# Designing an antibody Fv against a Phyllobacterium DUF982 protein

The binder covers a helix and its flanking loops on a DUF982 domain-containing protein from Phyllobacterium. Leucine and isoleucine side chains lie along this surface, with basic residues toward one end and acidic residues toward the other.

Target sequence: MRRLRFESVTVETRHVGRYRVIASVDAAADFLAHDWPTEKGPIHLRARIACLDALENALSADEAREAFIEAAKESGILIRDDR

The binder is an antibody Fv, made of heavy-chain (HC) and light-chain (LC) variable domains.

Starting sequences: VH: DVQLQESGPSLVKPSQTLSLTCSVTGDSKKTGDISWIRKFPGNRLEYMGYVEYNGDAFYNPSLKSRISITRDTSKNQYYLDLNSVTTEDTATYYCANLRLDYWGQGTLVTVSA VL: DIVLTQSPATLSVTPGNSVSLSCRASQSVGNYVHWYQQKSHESPRLLIKFASVLESGIPSRFSGSGSGTDFTLSINSVETEDFGMYFCQQIYSPPLTFGGGTKLEIK

This is the structural model for those sequences.
């Protein structure tokens, strides 16, 4: 229940050439909170809240995934949307 | 669950710094980021800003350089400092978590000569 | 800043009747709107998340709808405990602004 899986998203990390595969709301929330590699724009906070509320069943995993992708696009770290 | 409580002076003189503390107890995963909100006479709410777990803070531009939001992770306390206050800063001040589903009870601060 | 305009400012209602409260955003905010209730001498209470999702513990007579710029909080069959202030908030872009509020009072 808490994991809330979704089709994976690959993002850049702080280390050039190193990527992270994110396939759950838990993993997205953790990456947003602790591992974000770049400047945070307004979409980062939106994604933080979306993922937290998905863990509380207030959003679907796909809605949280979409918010995460938009934050990753804003920060220029989206590598692959594996949908 | 999570409990938040504001503390600090109820009366501050104009031009002084208003300083408040938010003490947080309960589940630390839900309280890593803390927001400050105030309610003016006349029921207008203003989101003042928030501080993230790592200490990065974000402020409402309306408060610009007057505001500082900080934390002490060893005490699980969060601080609001508002410099150069005027009577227009009279309000009830709340701390809350990032999702705004947990709020402190609020503390009324009056700015008066 | 994203401005939220709530209307009406005051809404008088006889208990048992239903009401709708409006919140309009100055730009599209998707479904990123929360609703809060605040009774006298209490802290705000989260009612509705993401325009339409009822917070746990909130009575089912409360509901929310809307997306983009226009949002509605509905209370079916108002009870005496529902009187107080209602605020919308956008969580789309910092600063996370609130609407000016609607006061729900007994007619």
């Amino acid at each position: 229940m808490r994991r809330l899986r979704f089709e994976s998203v690959t993002v850049e990390t702080r280390h050039v050439g190193r990527y992270r595969v994110i396939a759950s709301v838990d993993a997205a929330a953790d990456f947003l909170a602790h591992d974000w590699p770049t400047e945070k724009g307004p979409i980062h906070l939106r994604a933080r809240i979306a993922c937290l509320d998905a863990l509380e069943n207030a959003l679907s995993a796909d809605e949280a995934r979409e918010a995460f992708i938009e934050a990753a696009k804003e920060s220029g770290i989206l590598i692959r949307d594996d949908r | 669950d999570v409990q938040l409580q504001e503390s600090g002076p109820s009366l501050v003189k104009p031009s002084q710094t208003l300083s408040l503390t938010c003490s947080v107890t309960g589940d630390s995963k839900k309280t890593g980021d803390i927001s400050w909100i105030r309610k003016f006479p006349g029921n207008r709410l203003e989101y003042m800003g928030y501080v993230e777990y790592n200490g990065d803070a974000f402020y409402n531009p309306s408060l610009k350089s007057r505001i500082s939001i900080t934390r002490d992770t060893s005490k699980n306390q969060y601080y609001l400092d508002l410099n150069s206050v005027t009577t227009e800063d009279t309000a009830t001040y709340y701390c809350a978590n990032l999702r705004l589903d947990y709020w402190g009870q609020g503390t009324l601060v009056t700015v008066s000569a | 800043d994203i401005v939220l305009t709530q209307s009406p400012a005051t809404l008088s209602v006889t208990p048992g009747n239903s009401v709708s409260l409006s919140c309009r955003a100055s730009q599209s905010v998707g479904n990123y709107v929360h609703w809060y209730q605040q009774k006298s001498h209490e802290s705000p209470r989260l009612l509705i998340k993401f325009a339409s999702v009822l917070e746990s513990g909130i009575p089912s007579r409360f509901s929310g709808s809307g997306s983009g710029t226009d949002f509605t909080l509905s209370i079916n069959s108002v009870e005496t405990e529902d009187f107080g202030m209602y605020f919308c908030q956008q969580i789309y872009s910092p600063p996370l602004t609130f609407g000016g509020g609607t006061k729900l009072e007994i007619k």

Binder residues carry an HC or LC label, and unlabelled residues belong to the target. Numbering runs sequentially along each chain. Every structure and every effect of a substitution here is a computer prediction, not a measurement. Each design is built on and compared with the best so far, called the template.

1. The model says LC Y92R weakens the interface with the target. In CDR-L3, the tyrosine rests against R46 and hydrogen-bonds to it through the backbone. Arginine keeps both contacts but brings a positive charge next to R46, so repulsion is a likely cause. LC I91 also loses its packing with I49, and LC P94 with L45. The starting design remains the template.

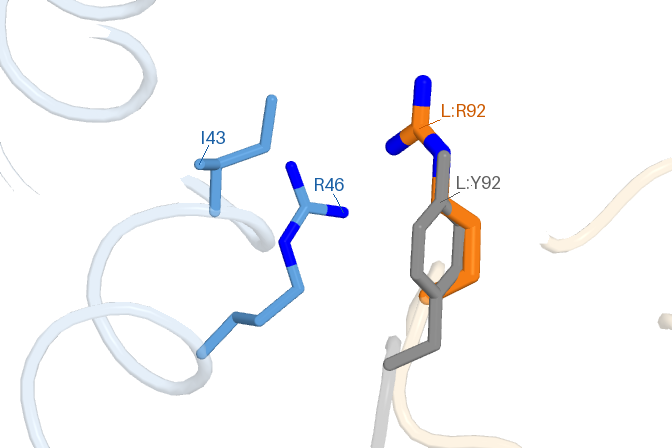
LC Y92R, with the old side chain in gray, the new one in orange and target I43 and R46 in blue. Here and below, any dashes link polar atoms that lie close in one sampled model; a bond that most other predictions lack is treated as absent in the text.

2. LC Y32R is predicted to be strongly unfavorable for binding. This CDR-L1 tyrosine also lies against R46. Another positive charge here may repel R46, but the model cannot place the variant reliably, so there are no new contacts to check that idea against. The tyrosine stays.

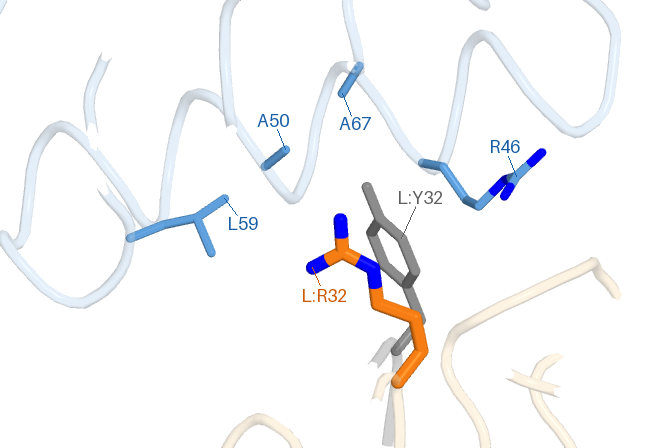
LC Y32R, shown with target R46, A50, L59 and A67.

3. HC Y50R is expected to leave affinity about intact. Tyrosine and arginine at this CDR-H2 position both pack against L45, perhaps because arginine's long carbon chain can stand in for the ring. Elsewhere, LC K49 shifts its packing from A58 to D53, and LC P94 loses L45. With no clear gain, the template is unchanged.

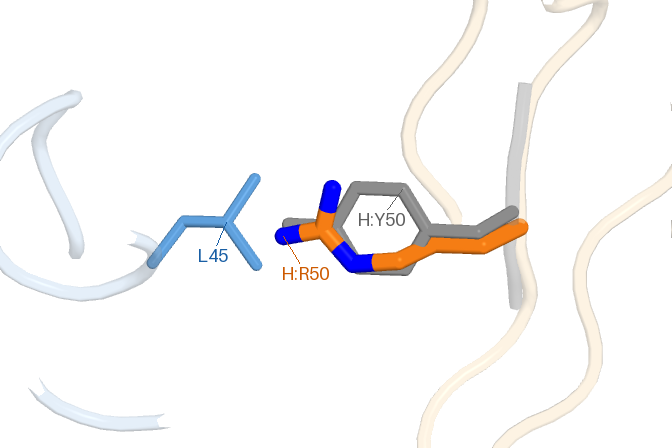
HC Y50R beside target L45.

4. Predicted binding after HC L98R is sharply reduced. The CDR-H3 leucine sits against L45 and R48, whereas the arginine variant has no dependable bound arrangement. A longer, positive side chain plausibly fits poorly between a hydrophobic residue and another arginine. The substitution is dropped.

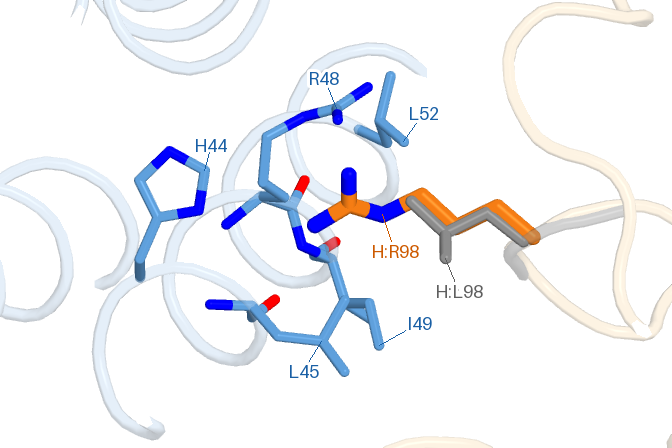
HC L98R laid onto the earlier design's pose, with target H44, L45, R48, I49 and L52.

5. The model says LC S93T greatly strengthens the interface. The CDR-L3 serine only grazes P42, while threonine forms a hydrogen bond to R46. Both have a hydroxyl, but threonine's extra methyl restricts its conformations and may help position the residue for that bond. This design becomes the template.

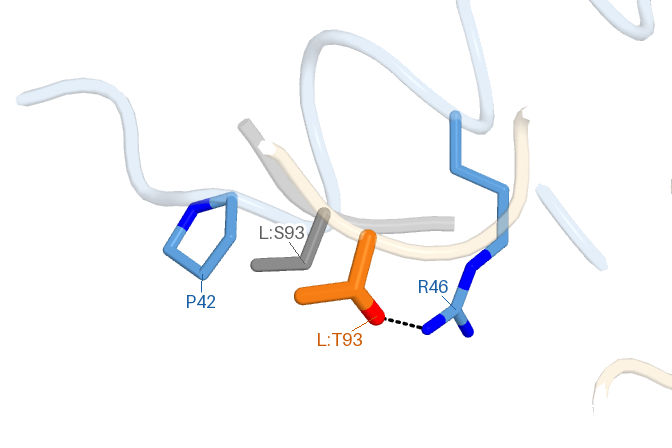
LC S93T with target P42 and R46.

6. HC F58L + LC F50V + LC I91Y is computed to be unfavorable. HC F58 packs against K40, while its replacement merely brushes L45. LC V50 keeps the phenylalanine's contacts with D53, A58 and L59. LC Y91 still meets I49 and adds a hydrogen bond to D53, but the salt bridge from LC K49 to D53 disappears. That may be a poor exchange, although no single substitution can be blamed. None is kept.

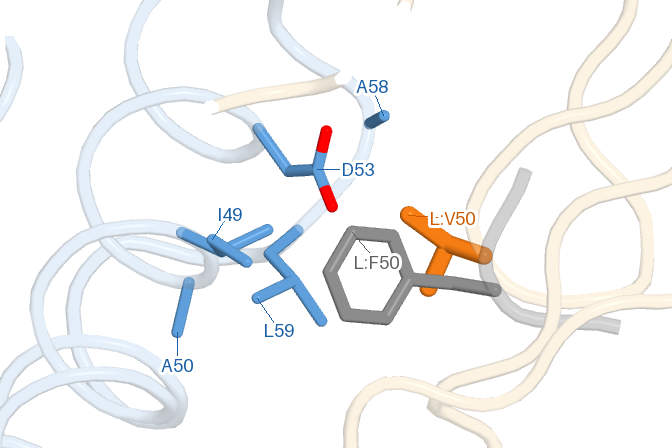
LC F50V among target I49, A50, D53, A58 and L59.

7. HC E52R + LC F50Y + LC L96F is expected to lower affinity. In CDR-H2, HC E52 forms salt bridges with K40 and R48. Arginine trades them for a hydrogen bond to H44 and puts a like charge near R48. The other substitutions add contacts: LC Y50 hydrogen-bonds to D53 while keeping its packing, and LC F96 reaches I49 as well as L45. The charge reversal probably outweighs these additions, though it is not tested alone. Design 5 remains the template.

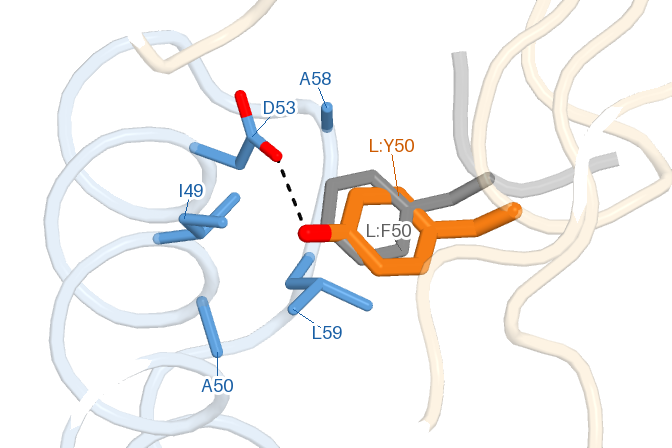
LC F50Y with target I49, A50, D53, A58 and L59.

8. Modelled binding after LC P94L is improved. Leucine preserves the proline's packing against P42 and L45 and adds a backbone-to-backbone hydrogen bond with P42. Proline has no amide hydrogen to donate, so replacing it makes such a bond possible, which likely explains the gain. Packing of HC R99 with D53 and of LC K49 with A58 is lost. The new template carries LC S93T + LC P94L.

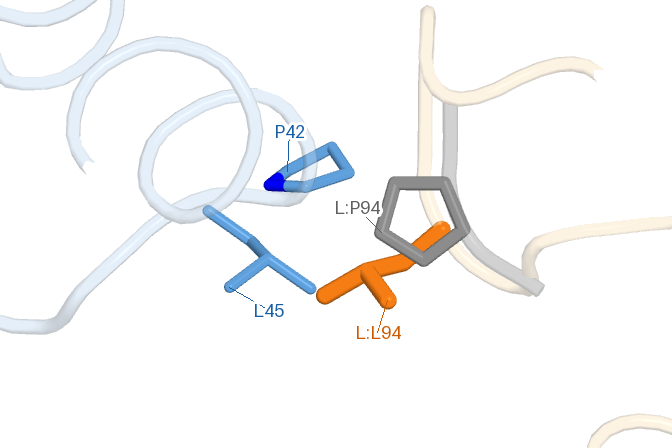
LC P94L beside target P42 and L45.

9. The model says LC I91V leaves the interface about as strong as before. Valine is one carbon smaller than isoleucine yet still packs against I49, suggesting that either branched side chain suffices. A hydrogen bond appears between LC N31 and E63 without a clear overall benefit. The template keeps isoleucine.

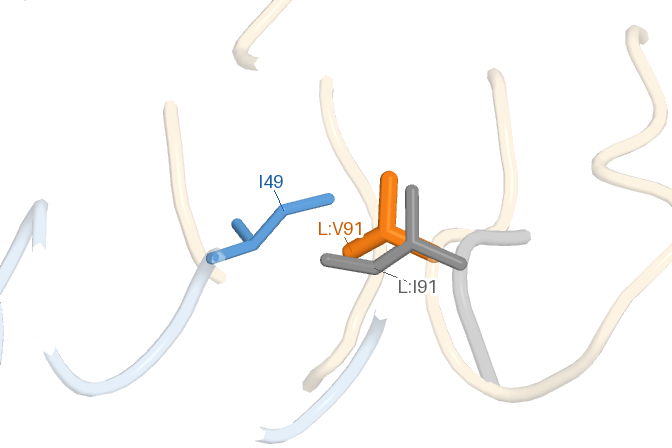
LC I91V next to target I49.

10. HC L98N + LC F50A + LC L94S is predicted to be highly unfavorable. In the template, HC L98 contacts L45 and R48, LC F50 covers A50, D53 and L59, and LC L94 meets P42 and L45. With polar or smaller replacements, the model finds no trustworthy docking. Losing so much hydrophobic surface is a reasonable explanation, but the individual effects cannot be separated. The design is discarded.

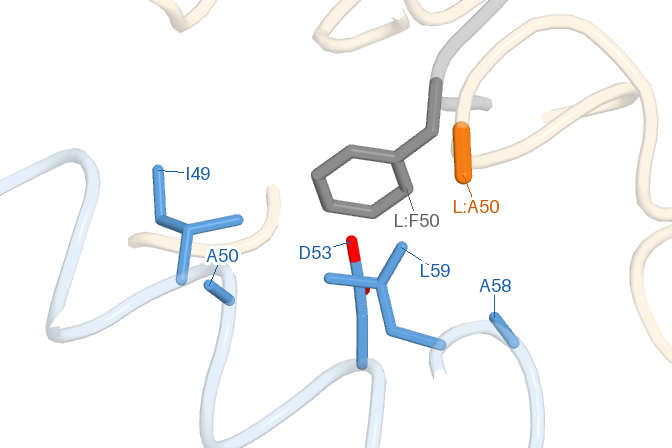
LC F50A, shown with target I49, A50, D53, A58 and L59.

11. HC L100F + LC N31I + LC V53T is expected to raise affinity. HC L100 has no consistent target contact, and phenylalanine just reaches I49. LC N31 skims E63, and isoleucine skims both L59 and E63. In CDR-L2, threonine keeps valine's packing with A58, and its hydroxyl allows a hydrogen bond to that residue's backbone. Meanwhile HC L98 gains I49 and L52, and HC R99 again lies against D53. The benefit could come from the new bond, a better-seated CDR-H3 or both. All three substitutions enter the template.

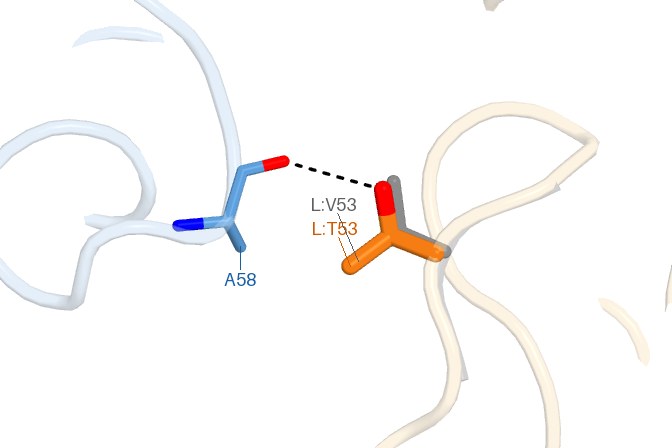
LC V53T beside target A58.

12. Predicted binding after HC F100W + LC I31H + LC Y92S is essentially unchanged. The larger HC W100 packs against L45 and I49, while LC H31 stays as peripheral as the isoleucine. LC S92 keeps the backbone bond to R46 and replaces ring packing with another hydrogen bond. However, HC L98 loses packing with R48 and I49, as does HC R99 with D53, so gains and losses may cancel. Tolerance of serine hints that design 1 suffers more from added charge than from the missing ring. Design 11 remains the template.

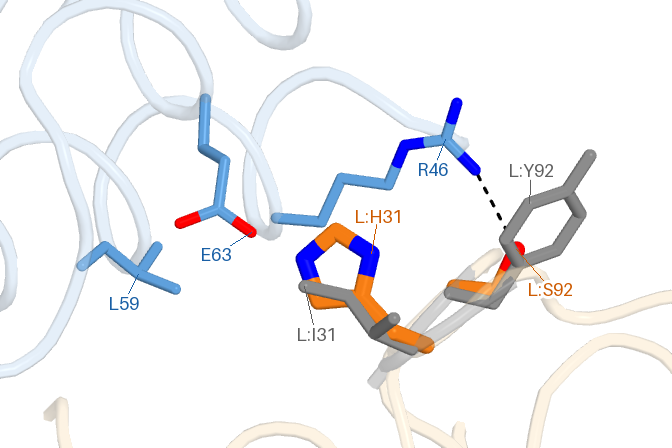
LC Y92S and LC I31H with target R46, L59 and E63.

13. The model says LC I31K + LC T53V + LC I91V makes little difference to interface strength. LC K31 turns glancing contacts into packing with L59 and a salt bridge to E63. LC V53 still touches A58 but gives up the hydrogen bond, and LC V91 retains I49. Elsewhere, LC F50 exchanges A50 for A58, and HC L98 loses I49. The new salt bridge may simply offset the losses. These substitutions are not carried forward.

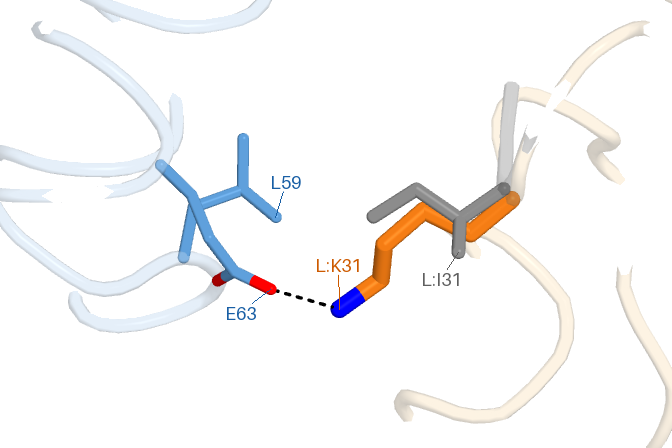
LC I31K with target L59 and E63.

14. HC I34V has no appreciable predicted effect on binding. Neither isoleucine nor valine at this CDR-H1 position makes a lasting contact with the target, which fits the neutral result. The template stands.

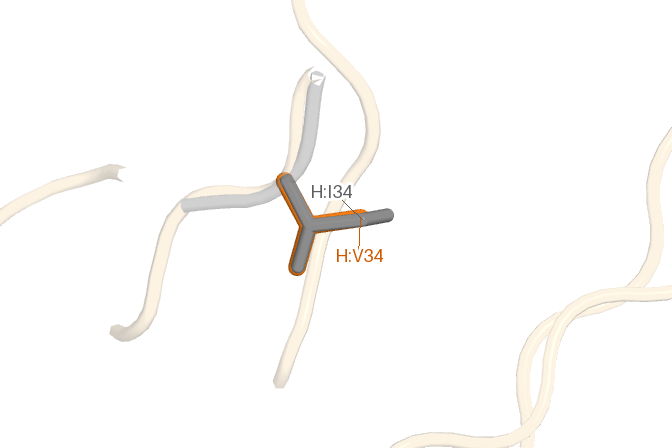
HC I34V, with no target residue near enough to be drawn.

15. LC K49N is expected to lower affinity substantially. Although it belongs to the framework, this lysine forms a salt bridge with D53. The shorter, neutral asparagine hardly reaches D53 or A58. Packing of HC L98 with I49 and of HC R99 with D53 also disappears, but design 12 loses those contacts at no net cost, so the missing salt bridge is the likelier cause. The lysine is retained.

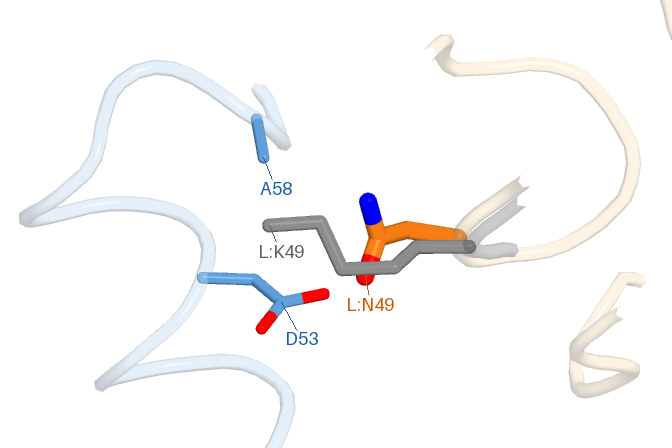
LC K49N beside target D53 and A58.

The best design overall is design 11, which carries HC L100F + LC N31I + LC V53T + LC S93T + LC P94L. Its interface is modelled with confidence and is predicted to be far better than the starting one.

Final sequences: VH: DVQLQESGPSLVKPSQTLSLTCSVTGDSKKTGDISWIRKFPGNRLEYMGYVEYNGDAFYNPSLKSRISITRDTSKNQYYLDLNSVTTEDTATYYCANLRFDYWGQGTLVTVSA VL: DIVLTQSPATLSVTPGNSVSLSCRASQSVGIYVHWYQQKSHESPRLLIKFASTLESGIPSRFSGSGSGTDFTLSINSVETEDFGMYFCQQIYTLPLTFGGGTKLEIK

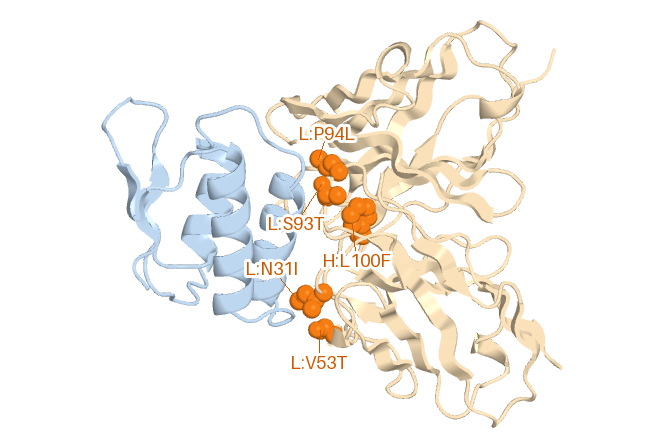
The final complex, with the target in pale blue, the binder in pale orange and side chains that differ from the start as orange spheres.

The predictions favor a binder that covers the target's L45, I49 and L52 with hydrophobic side chains. HC L98 spans all three, supported by HC Y50, LC L94 and LC L96 at L45 and by isoleucine or valine at LC 91 against I49. The aromatic LC F50 extends this cover toward L59.

Around that patch, they favor complementary charges: acidic HC D33, HC E52 and HC D56 facing the K40 and R48 pair, and basic LC K49 and HC R99 facing D53. In CDR-L3, the clearest individual gains come from leucine at LC 94, whose backbone can bond to P42, and threonine at LC 93, although its bond to R46 is not among the final model's main contacts. HC F100, LC I31 and LC T53 are supported only as a group, and each can be replaced in some combination at little predicted cost.

The predictions argue against arginine at LC 32 or LC 92 near R46, arginine at HC 98 near R48, and loss of the lysine at LC 49. With less certainty about the individual positions, they also disfavor reversing the charge at HC 52 and trading several hydrophobic contacts at once for small or polar side chains.